Student: What is the target, and where does the binder sit on it?

Tutor: It is a DUF1878 family protein from Bacillus. The site is mostly helical, with neighbouring loops, and mixes nonpolar side chains with charged ones. The structures and binding changes we discuss all come from computation, not measurement.

Student: The target sequence, possibly one domain of the protein, is: MNLNGEKQEVFDLGIELYEFYAAEELKNTDPFFAAARMKLYKSVLALAVNHDDLNEEEMTKIESLEDYEKILSTLPNNHLARRYYQGFQNVTPIIKSCVMADFRVSMQQFWSLIEKVLEKDSD

And our 94-residue starting minibinder is: MLTEEQKELIEEFKEFAELFKDIDPELYKLLMEAVELMEKHPESAEIFKADFGAILSNKDEVPNLSPKEKKALIKALKRILKRAIKKAEELANQ

Folding the sequences together gives this model.
Amino acid sequence: MNLNGEKQEVFDLGIELYEFYAAEELKNTDPFFAAARMKLYKSVLALAVNHDDLNEEEMTKIESLEDYEKILSTLPNNHLARRYYQGFQNVTPIIKSCVMADFRVSMQQFWSLIEKVLEKDSD
Amino acid sequence: MLTEEQKELIEEFKEFAELFKDIDPELYKLLMEAVELMEKHPESAEIFKADFGAILSNKDEVPNLSPKEKKALIKALKRILKRAIKKAEELANQ
């Protein structure tokens, strides 16, 4: 599934905001972990842009990667959130496990940025 | 006082720590600090299990990592472990 023009602009803004607000962390984080974290962020952003029914409460209940995978499993196989998530799944498992140790903090940070993107779009 | 699950987690941490003893003594020391905290304050085991359960399940990958991957892993482990130790110490001091 491809994003339409309006959703693509929102998605691109979400990427730009992530890069802006995470700039210091990206410079200080090992490239392998930064890349893995970005792949997970893209998946979450694609979900939020394309899934009007998800709300803040449902997102904050995602406490583990297993919880996130359950949500993805309800989506069509060609959904962009699933496609970006495949990139994350291909990361070396022990490295992926370290990203998972930060999962709740990462999801809170991701959602904070996505809310800003969605608010600006609705304005 | 320690449950069987808690004893198993502590032994897994000790085994994991040995992988780094000659590679990065600081990481070894941090892992053994976590062991001491779990032995003295078993309630802290859930903190370490939450952060390290999946990591420990993949410990056999460590010898096969490239030098760059291993360096990156060590840096990430120190960060995660320092955070977990701080949480465990705060819990113990309630």

How do they meet?

Tutor: The binder's third and fourth helices lie against the target stretch from Pro93 to Asp102. The fourth also reaches target Asn28, Asp30 and Phe33. Each round changes the working design, meaning the best so far.

Student: Binder Glu61 rests against target Pro93 and Ile94 and hydrogen-bonds to the Ile94 backbone. Binder Lys75 bonds to the target's Asn28 backbone. If we introduced Glu61→Ile/Lys75→Thr, should we expect improvement?

Tutor: No, expect a decline, with no reliable binding pose. Isoleucine's side chain cannot hydrogen-bond and threonine has little reach, so both links may be lost, though we can't apportion blame.

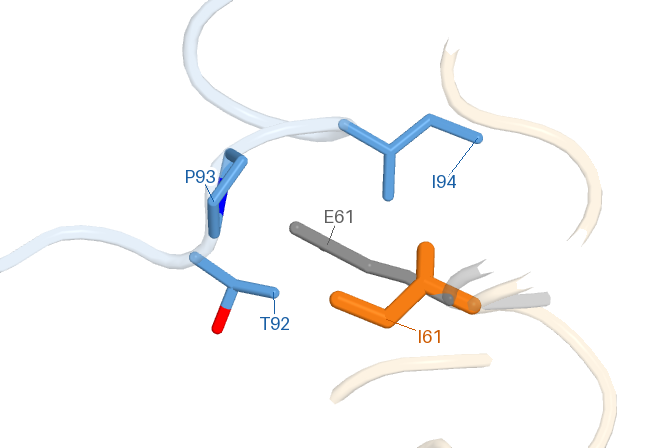
Glu61→Ile beside target Thr92, Pro93 and Ile94, with the old side chain gray, the new one orange and target residues blue. In every panel, a dashed line is a polar contact in that particular model; only those that persist from model to model count as bonds in the text.

Student: Binder Asp51, in helix three, only grazes target Ala101. What's the verdict on Asp51→Gln?

Tutor: Neutral, with predicted binding about the same. Glutamine brushes target Ala101 and Val105, probably too lightly to matter. We keep the starting design.

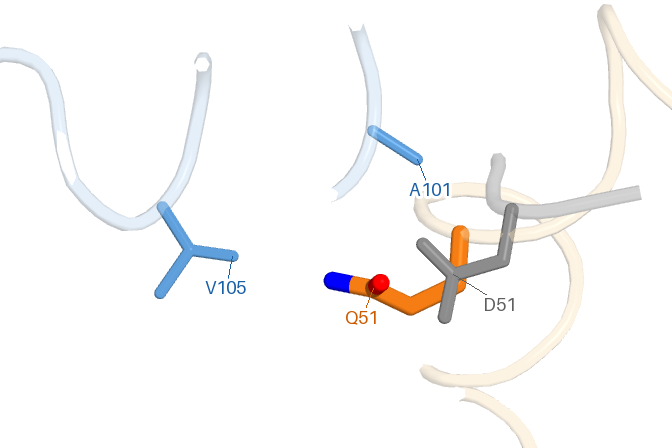
Asp51→Gln near target Ala101 and Val105.

Student: Binder Ile55 nestles against target Ile94, Ser97 and Cys98, and binder Ala76 against Phe33. Can Ile55→Ser/Ala76→Trp be regarded as beneficial?

Tutor: No, it is predicted to be detrimental, and no convincing complex emerges. Serine gives up nonpolar surface, while tryptophan may crowd a space that alanine fits. Either could be responsible.

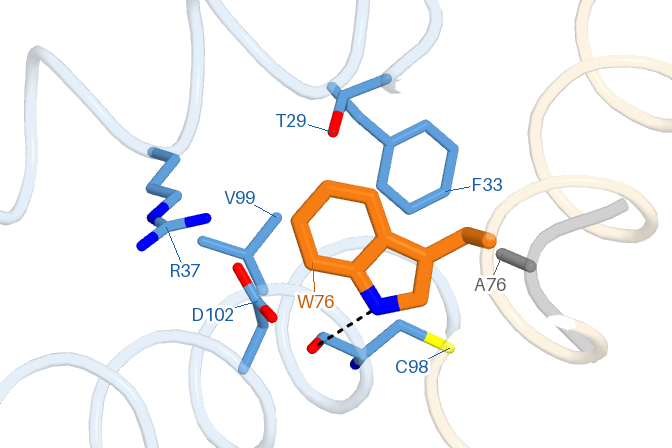
Ala76→Trp among target Phe33, Arg37, Cys98 and Asp102.

Student: Binder Ala54 makes a backbone hydrogen bond with target Ser97. After Ala54→Asp, does the binder bind more or less avidly?

Tutor: More avidly, the prediction suggests, so this becomes the working design. Asp54 merely skims Ser97, but a backbone hydrogen bond appears between binder Ala50 and target Arg104. The benefit may come from helix three settling differently.

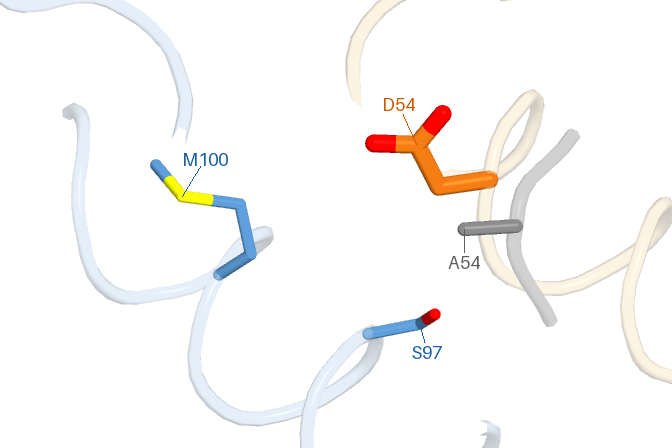
Ala54→Asp beside target Ser97 and Met100.

Student: Binder Asp51 now grazes target Ala101 and Arg104. Binder Arg83, in helix four, forms a salt bridge with target Asp102 and leans on Val105. Should we expect Asp51→Thr/Arg83→His to improve things?

Tutor: No, expect a decline. His83 keeps Val105 but loses the salt bridge, and Thr51 brushes only Ala101. Binder Glu69 also leaves target Thr92 and Ile95. The lost charge pair is a suspect, but the swaps came together.

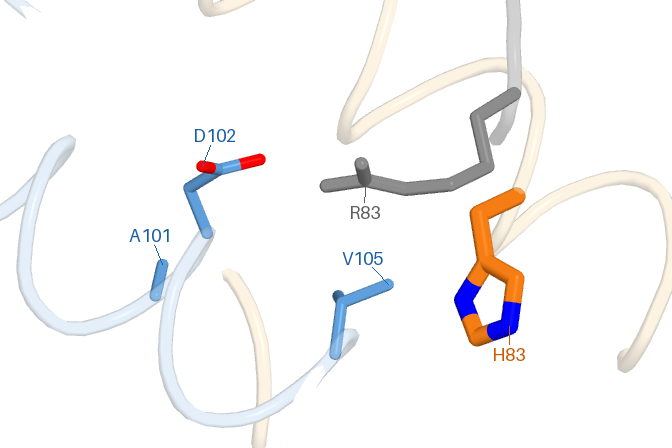
Arg83→His near target Ala101, Asp102 and Val105.

Student: What's the verdict on Asp51→Thr alone, replacing those light contacts with Ala101 and Arg104?

Tutor: Unfavourable, with weaker predicted binding. Thr51 settles against target Val105, but binder Arg83 trades its Asp102 salt bridge for a hydrogen bond to Ser106, and binder Ile55 leaves Ile94. In this setting, threonine seems to disturb contacts beyond its own.

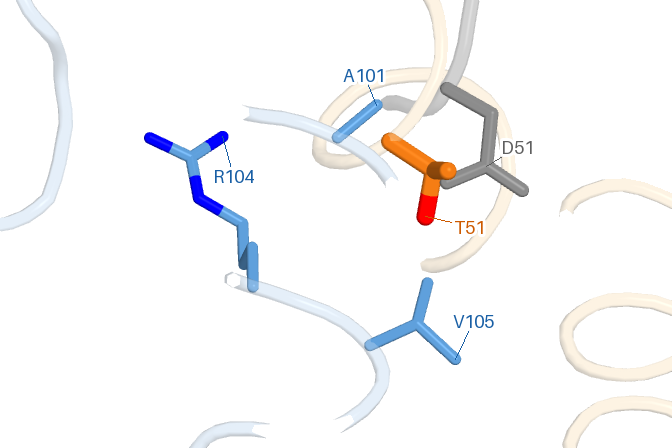
Asp51→Thr near target Ala101, Arg104 and Val105.

Student: Binder Ala92, late in helix four, has no lasting target contact. Can Asp51→Thr/Ala92→Val be regarded as beneficial?

Tutor: No, it is predicted to be detrimental. Val92 stays clear of the target, Thr51 makes only glancing contacts, and binder Glu69 loses target Thr92 and Ile95. Valine evidently offers no rescue.

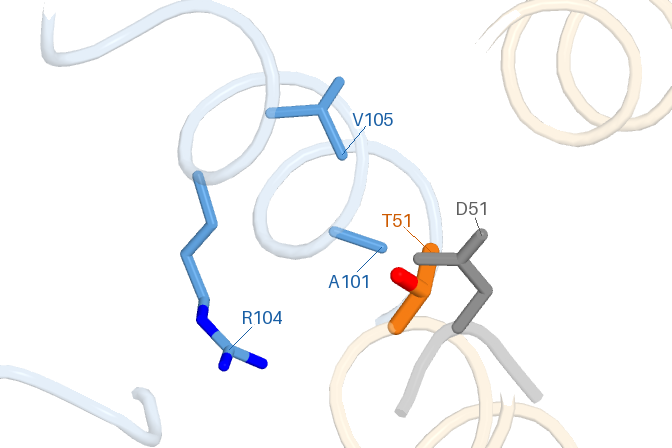
Asp51→Thr with target Ala101, Arg104 and Val105.

Student: Binder Lys29, in helix two, makes no regular contact, while Arg83 still holds target Asp102 and Val105. After Lys29→Glu/Arg83→His, is binding more or less avid?

Tutor: Much more avid, by prediction, and both swaps join the working design. His83 lies against target Val105 and Gln109. Binder Leu73 gains Ile95 and Cys98, and binder Arg79 gains a hydrogen bond to the Asp102 backbone. Glu29 stays off the interface. The salt bridge at 83 is thus dispensable here, though neither swap can claim the credit alone.

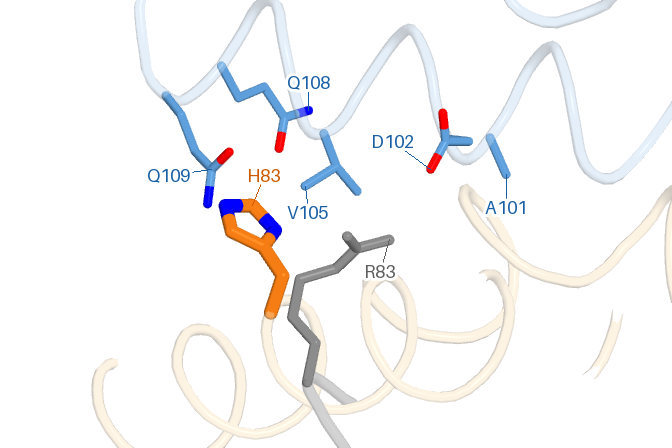
Arg83→His near target Asp102, Val105 and Gln109.

Student: Binder Ile55 now sits against target Ser97 and Cys98, and Asp51 still skims Ala101 and Arg104. If we introduced Asp51→Thr/Ile55→Val, should we expect improvement?

Tutor: No, expect a steep decline. Val55 keeps only Ser97, binder Arg79 loses its bond to the Asp102 backbone, and both it and binder Ile80 leave Val105. Shortening position 55 may loosen the fit, but threonine could contribute too.

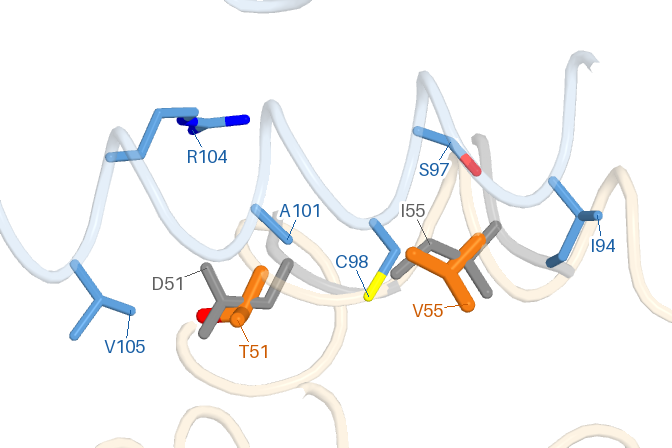
Ile55→Val and Asp51→Thr along target Ser97, Cys98, Ala101 and Val105.

Student: Binder Glu46, in helix three, has no stable target partner. What's the verdict on Glu46→Pro/Ile55→Val?

Tutor: Strongly unfavourable, with far weaker predicted binding. Pro46 makes no steady contact and Val55 keeps Ser97 and Cys98, but Arg79 again loses its backbone bond. Proline can strain a helix, so either swap might matter.

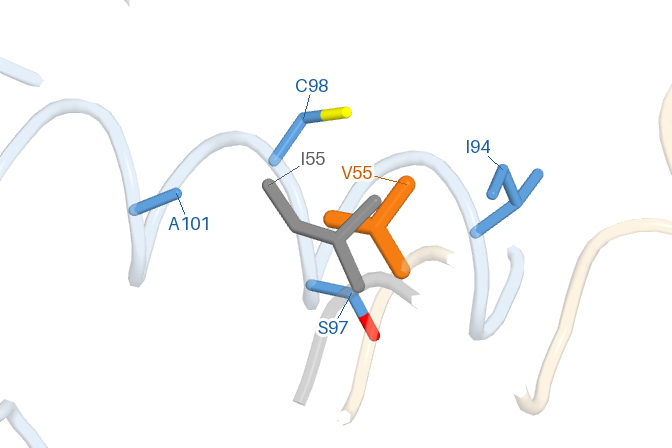
Ile55→Val facing target Ile94, Ser97 and Cys98.

Student: Binder Asn64 also sits off the interface. Can Ile55→Val/Asn64→Glu be regarded as beneficial?

Tutor: No, it is predicted to be severely detrimental. Glu64 finds no partner and Val55 retains isoleucine's neighbours. The contacts don't explain the drop, although valine is a recurring suspect.

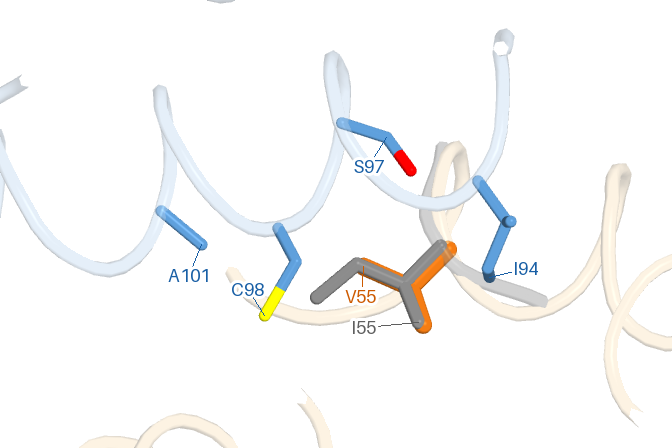
Ile55→Val beside target Ser97, Cys98 and Ala101.

Student: After Asp51→Thr alone on this working design, where aspartate grazes Ala101 and Arg104, is binding more or less avid?

Tutor: Far less avid, in the model. Thr51 skims only Ala101, and binder Ile80 leaves target Val105. Perhaps aspartate's charge suits nearby Arg104 in this arrangement, though no salt bridge appears and neutral glutamine was tolerated earlier.

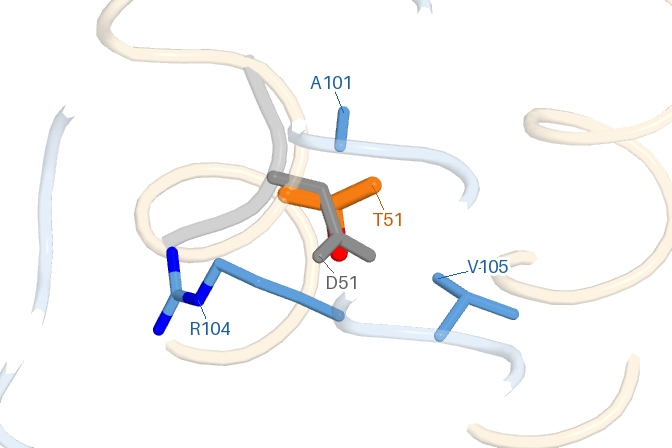
Asp51→Thr beside target Ala101, Arg104 and Val105.

Student: Binder Phe16, in helix one, brushes target Ile94, and Lys75 bonds to the Asn28 backbone. If we introduced Phe16→Ile/Lys75→Arg, should we expect improvement?

Tutor: No, expect a sharp decline, without a trustworthy pose. Arginine keeps the charge but changes the hydrogen-bonding geometry, and losing phenylalanine might disturb the binder's own core. We can't separate those possibilities.

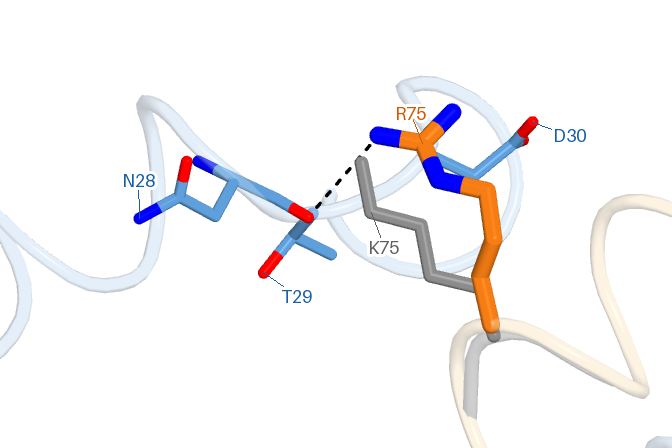
Lys75→Arg near target Asn28, Thr29 and Asp30.

Student: What's the verdict on Ile55→Val by itself, against Ser97 and Cys98?

Tutor: Strongly unfavourable, with much weaker predicted binding. Valine touches the same residues, but has one carbon fewer and is probably less snug. This swap alone could account for the large declines in the pairs containing it.

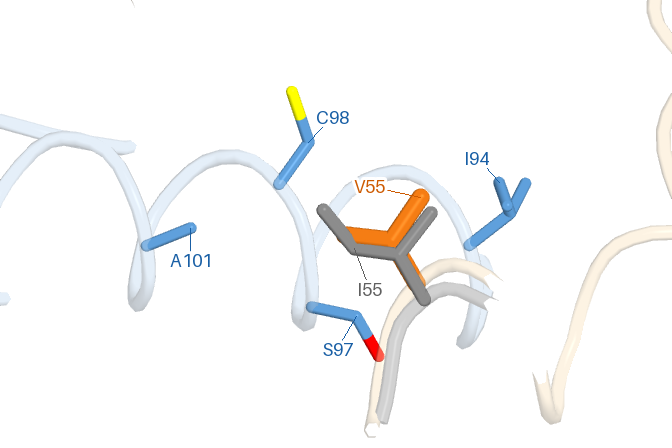
Ile55→Val near target Ile94, Ser97, Cys98 and Ala101.

Student: Binder Pro25, in helix two, has no steady target contact. Can Pro25→Lys/Asp51→Asn, which also alters the residue grazing Ala101 and Arg104, be regarded as beneficial?

Tutor: No, it is predicted to be highly detrimental. Lys25 stays clear, Asn51 brushes Ala101 and Val105, and binder Arg79 leaves Val105. Losing the charge at 51 or proline's rigidity at 25 could be the cause.

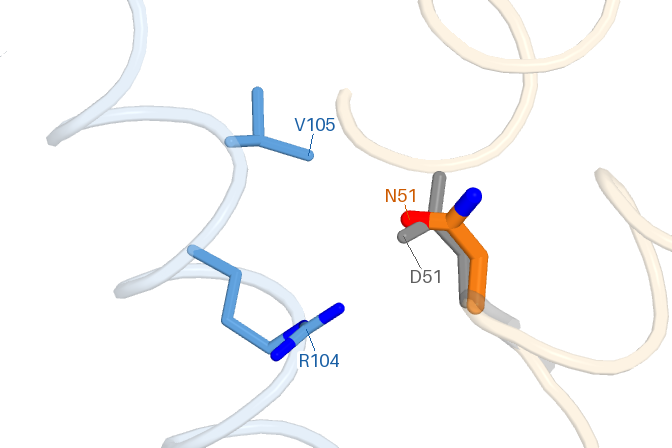
Asp51→Asn near target Arg104 and Val105.

Student: Binder Ala50 has that backbone hydrogen bond with target Arg104. After Ala50→Pro, is binding more or less avid?

Tutor: Less avid, the model suggests. Pro50 only skims Arg104, and binder Arg79 loses its bond to the Asp102 backbone. Proline constrains the backbone, apparently costing these bonds without enough in return.

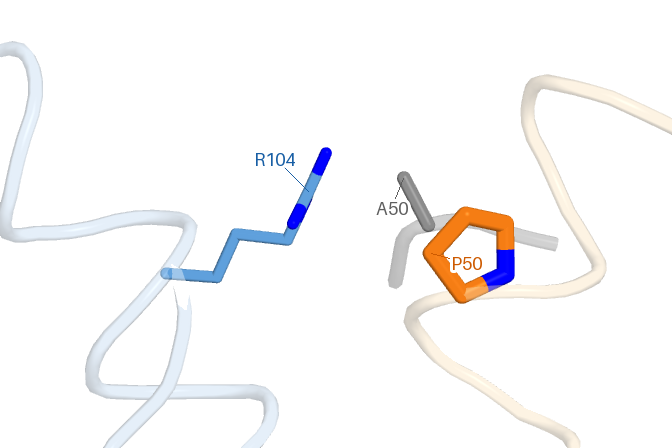
Ala50→Pro beside target Arg104.

Student: With binder Ala50 bonded to Arg104 and Ala76 against Phe33, should we expect Ala50→Gln/Ala76→Tyr to improve things?

Tutor: No, expect a large decline, and no dependable pose. Both large aromatics tried at 76 coincide with this, which suggests crowding, although neither came alone.

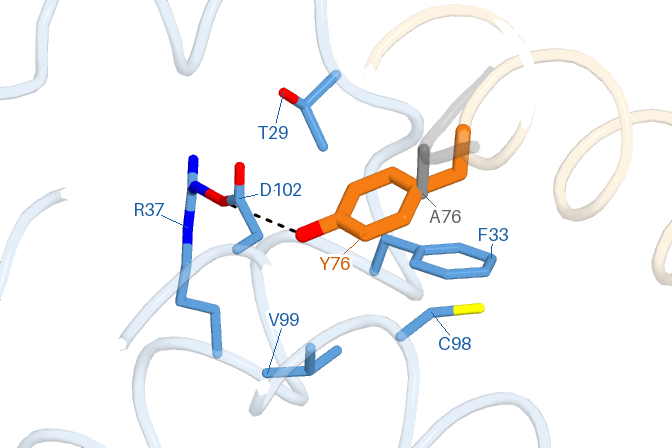
Ala76→Tyr among target Phe33, Arg37, Cys98 and Asp102.

Student: In helix four, binder Glu69 grazes target Ile95, and Leu73 rests on Ile95 and Cys98. What's the verdict on Glu69→Asp/Leu73→Trp?

Tutor: Strongly unfavourable, with far weaker predicted binding. The shorter Asp69 loses touch with the target. Trp73 adds Ile94, but binder Leu77 comes off Cys98, so the big ring may prop the helix away.

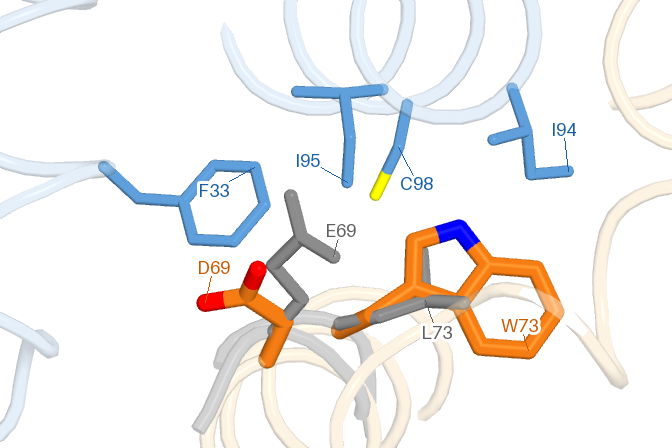
Leu73→Trp and Glu69→Asp near target Phe33, Ile94, Ile95 and Cys98.

Student: Binder Ala50 still bonds to Arg104, and Asp51 skims Ala101 and Arg104. Can Ala50→Pro/Asp51→Thr be regarded as beneficial?

Tutor: Yes, it is predicted to be beneficial, and it becomes the working design, although each swap alone was unfavourable. Pro50 now meets target Glu63, while Thr51 brushes Ala101. Binder Phe16 settles against Ile94 and Glu69 against Ile95, though Asn58 loses its Ser97 hydrogen bond and Leu73 leaves Ile95 and Cys98. Together, these neighbours may seat helix three in a way neither allows alone.

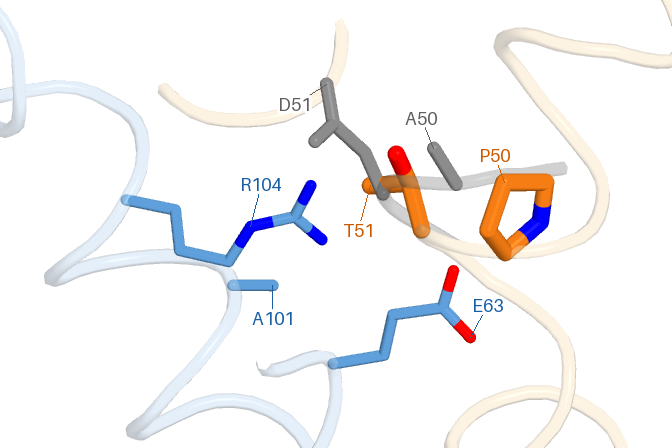
Ala50→Pro and Asp51→Thr near target Glu63, Ala101 and Arg104.

Student: Which design is best overall?

Tutor: That one, carrying Lys29→Glu/Ala50→Pro/Asp51→Thr/Ala54→Asp/Arg83→His. It is predicted to bind far better than the start, with a confidently modelled interface.

Its sequence is: MLTEEQKELIEEFKEFAELFKDIDPELYELLMEAVELMEKHPESAEIFKPTFGDILSNKDEVPNLSPKEKKALIKALKRILKHAIKKAEELANQ

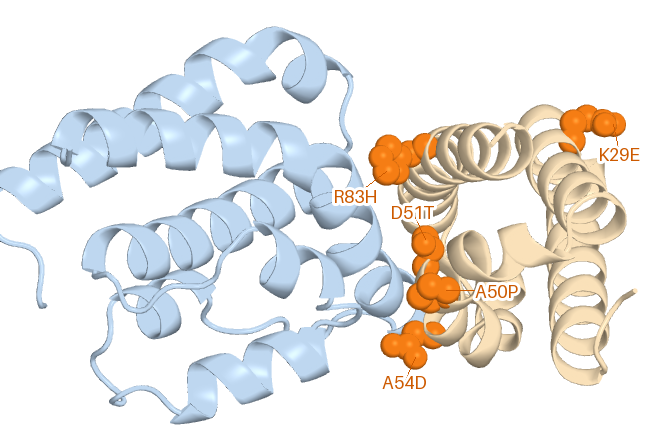
The final complex, with the target pale blue, the binder pale orange and side chains that differ from the start as orange spheres.

Student: So what does this target want from a binder?

Tutor: The predictions favor close nonpolar contact around target Ile94 and Cys98, supplied by binder Ile55, Phe16, Leu65, Leu73 and Leu77, with Ile80 over Ala101. Isoleucine at 55 has the clearest support, and a small residue at 76 appears to suit Phe33.

Around that patch, the favored design keeps long polar side chains: binder Glu61 bonds to the Ile94 backbone, and Arg79 forms salt bridges with target Glu25 and Asp102, despite the like charge of nearby Arg37. The predictions also favor Asp54, His83 against Val105 when accompanied by Glu29, and Pro50 with Thr51 as a pair.

They argue against shrinking 55 or using either half of that pair alone. Less certainly, since these swaps had companions, they discourage bulky aromatics at 73 or 76 and replacing Glu61 or Lys75.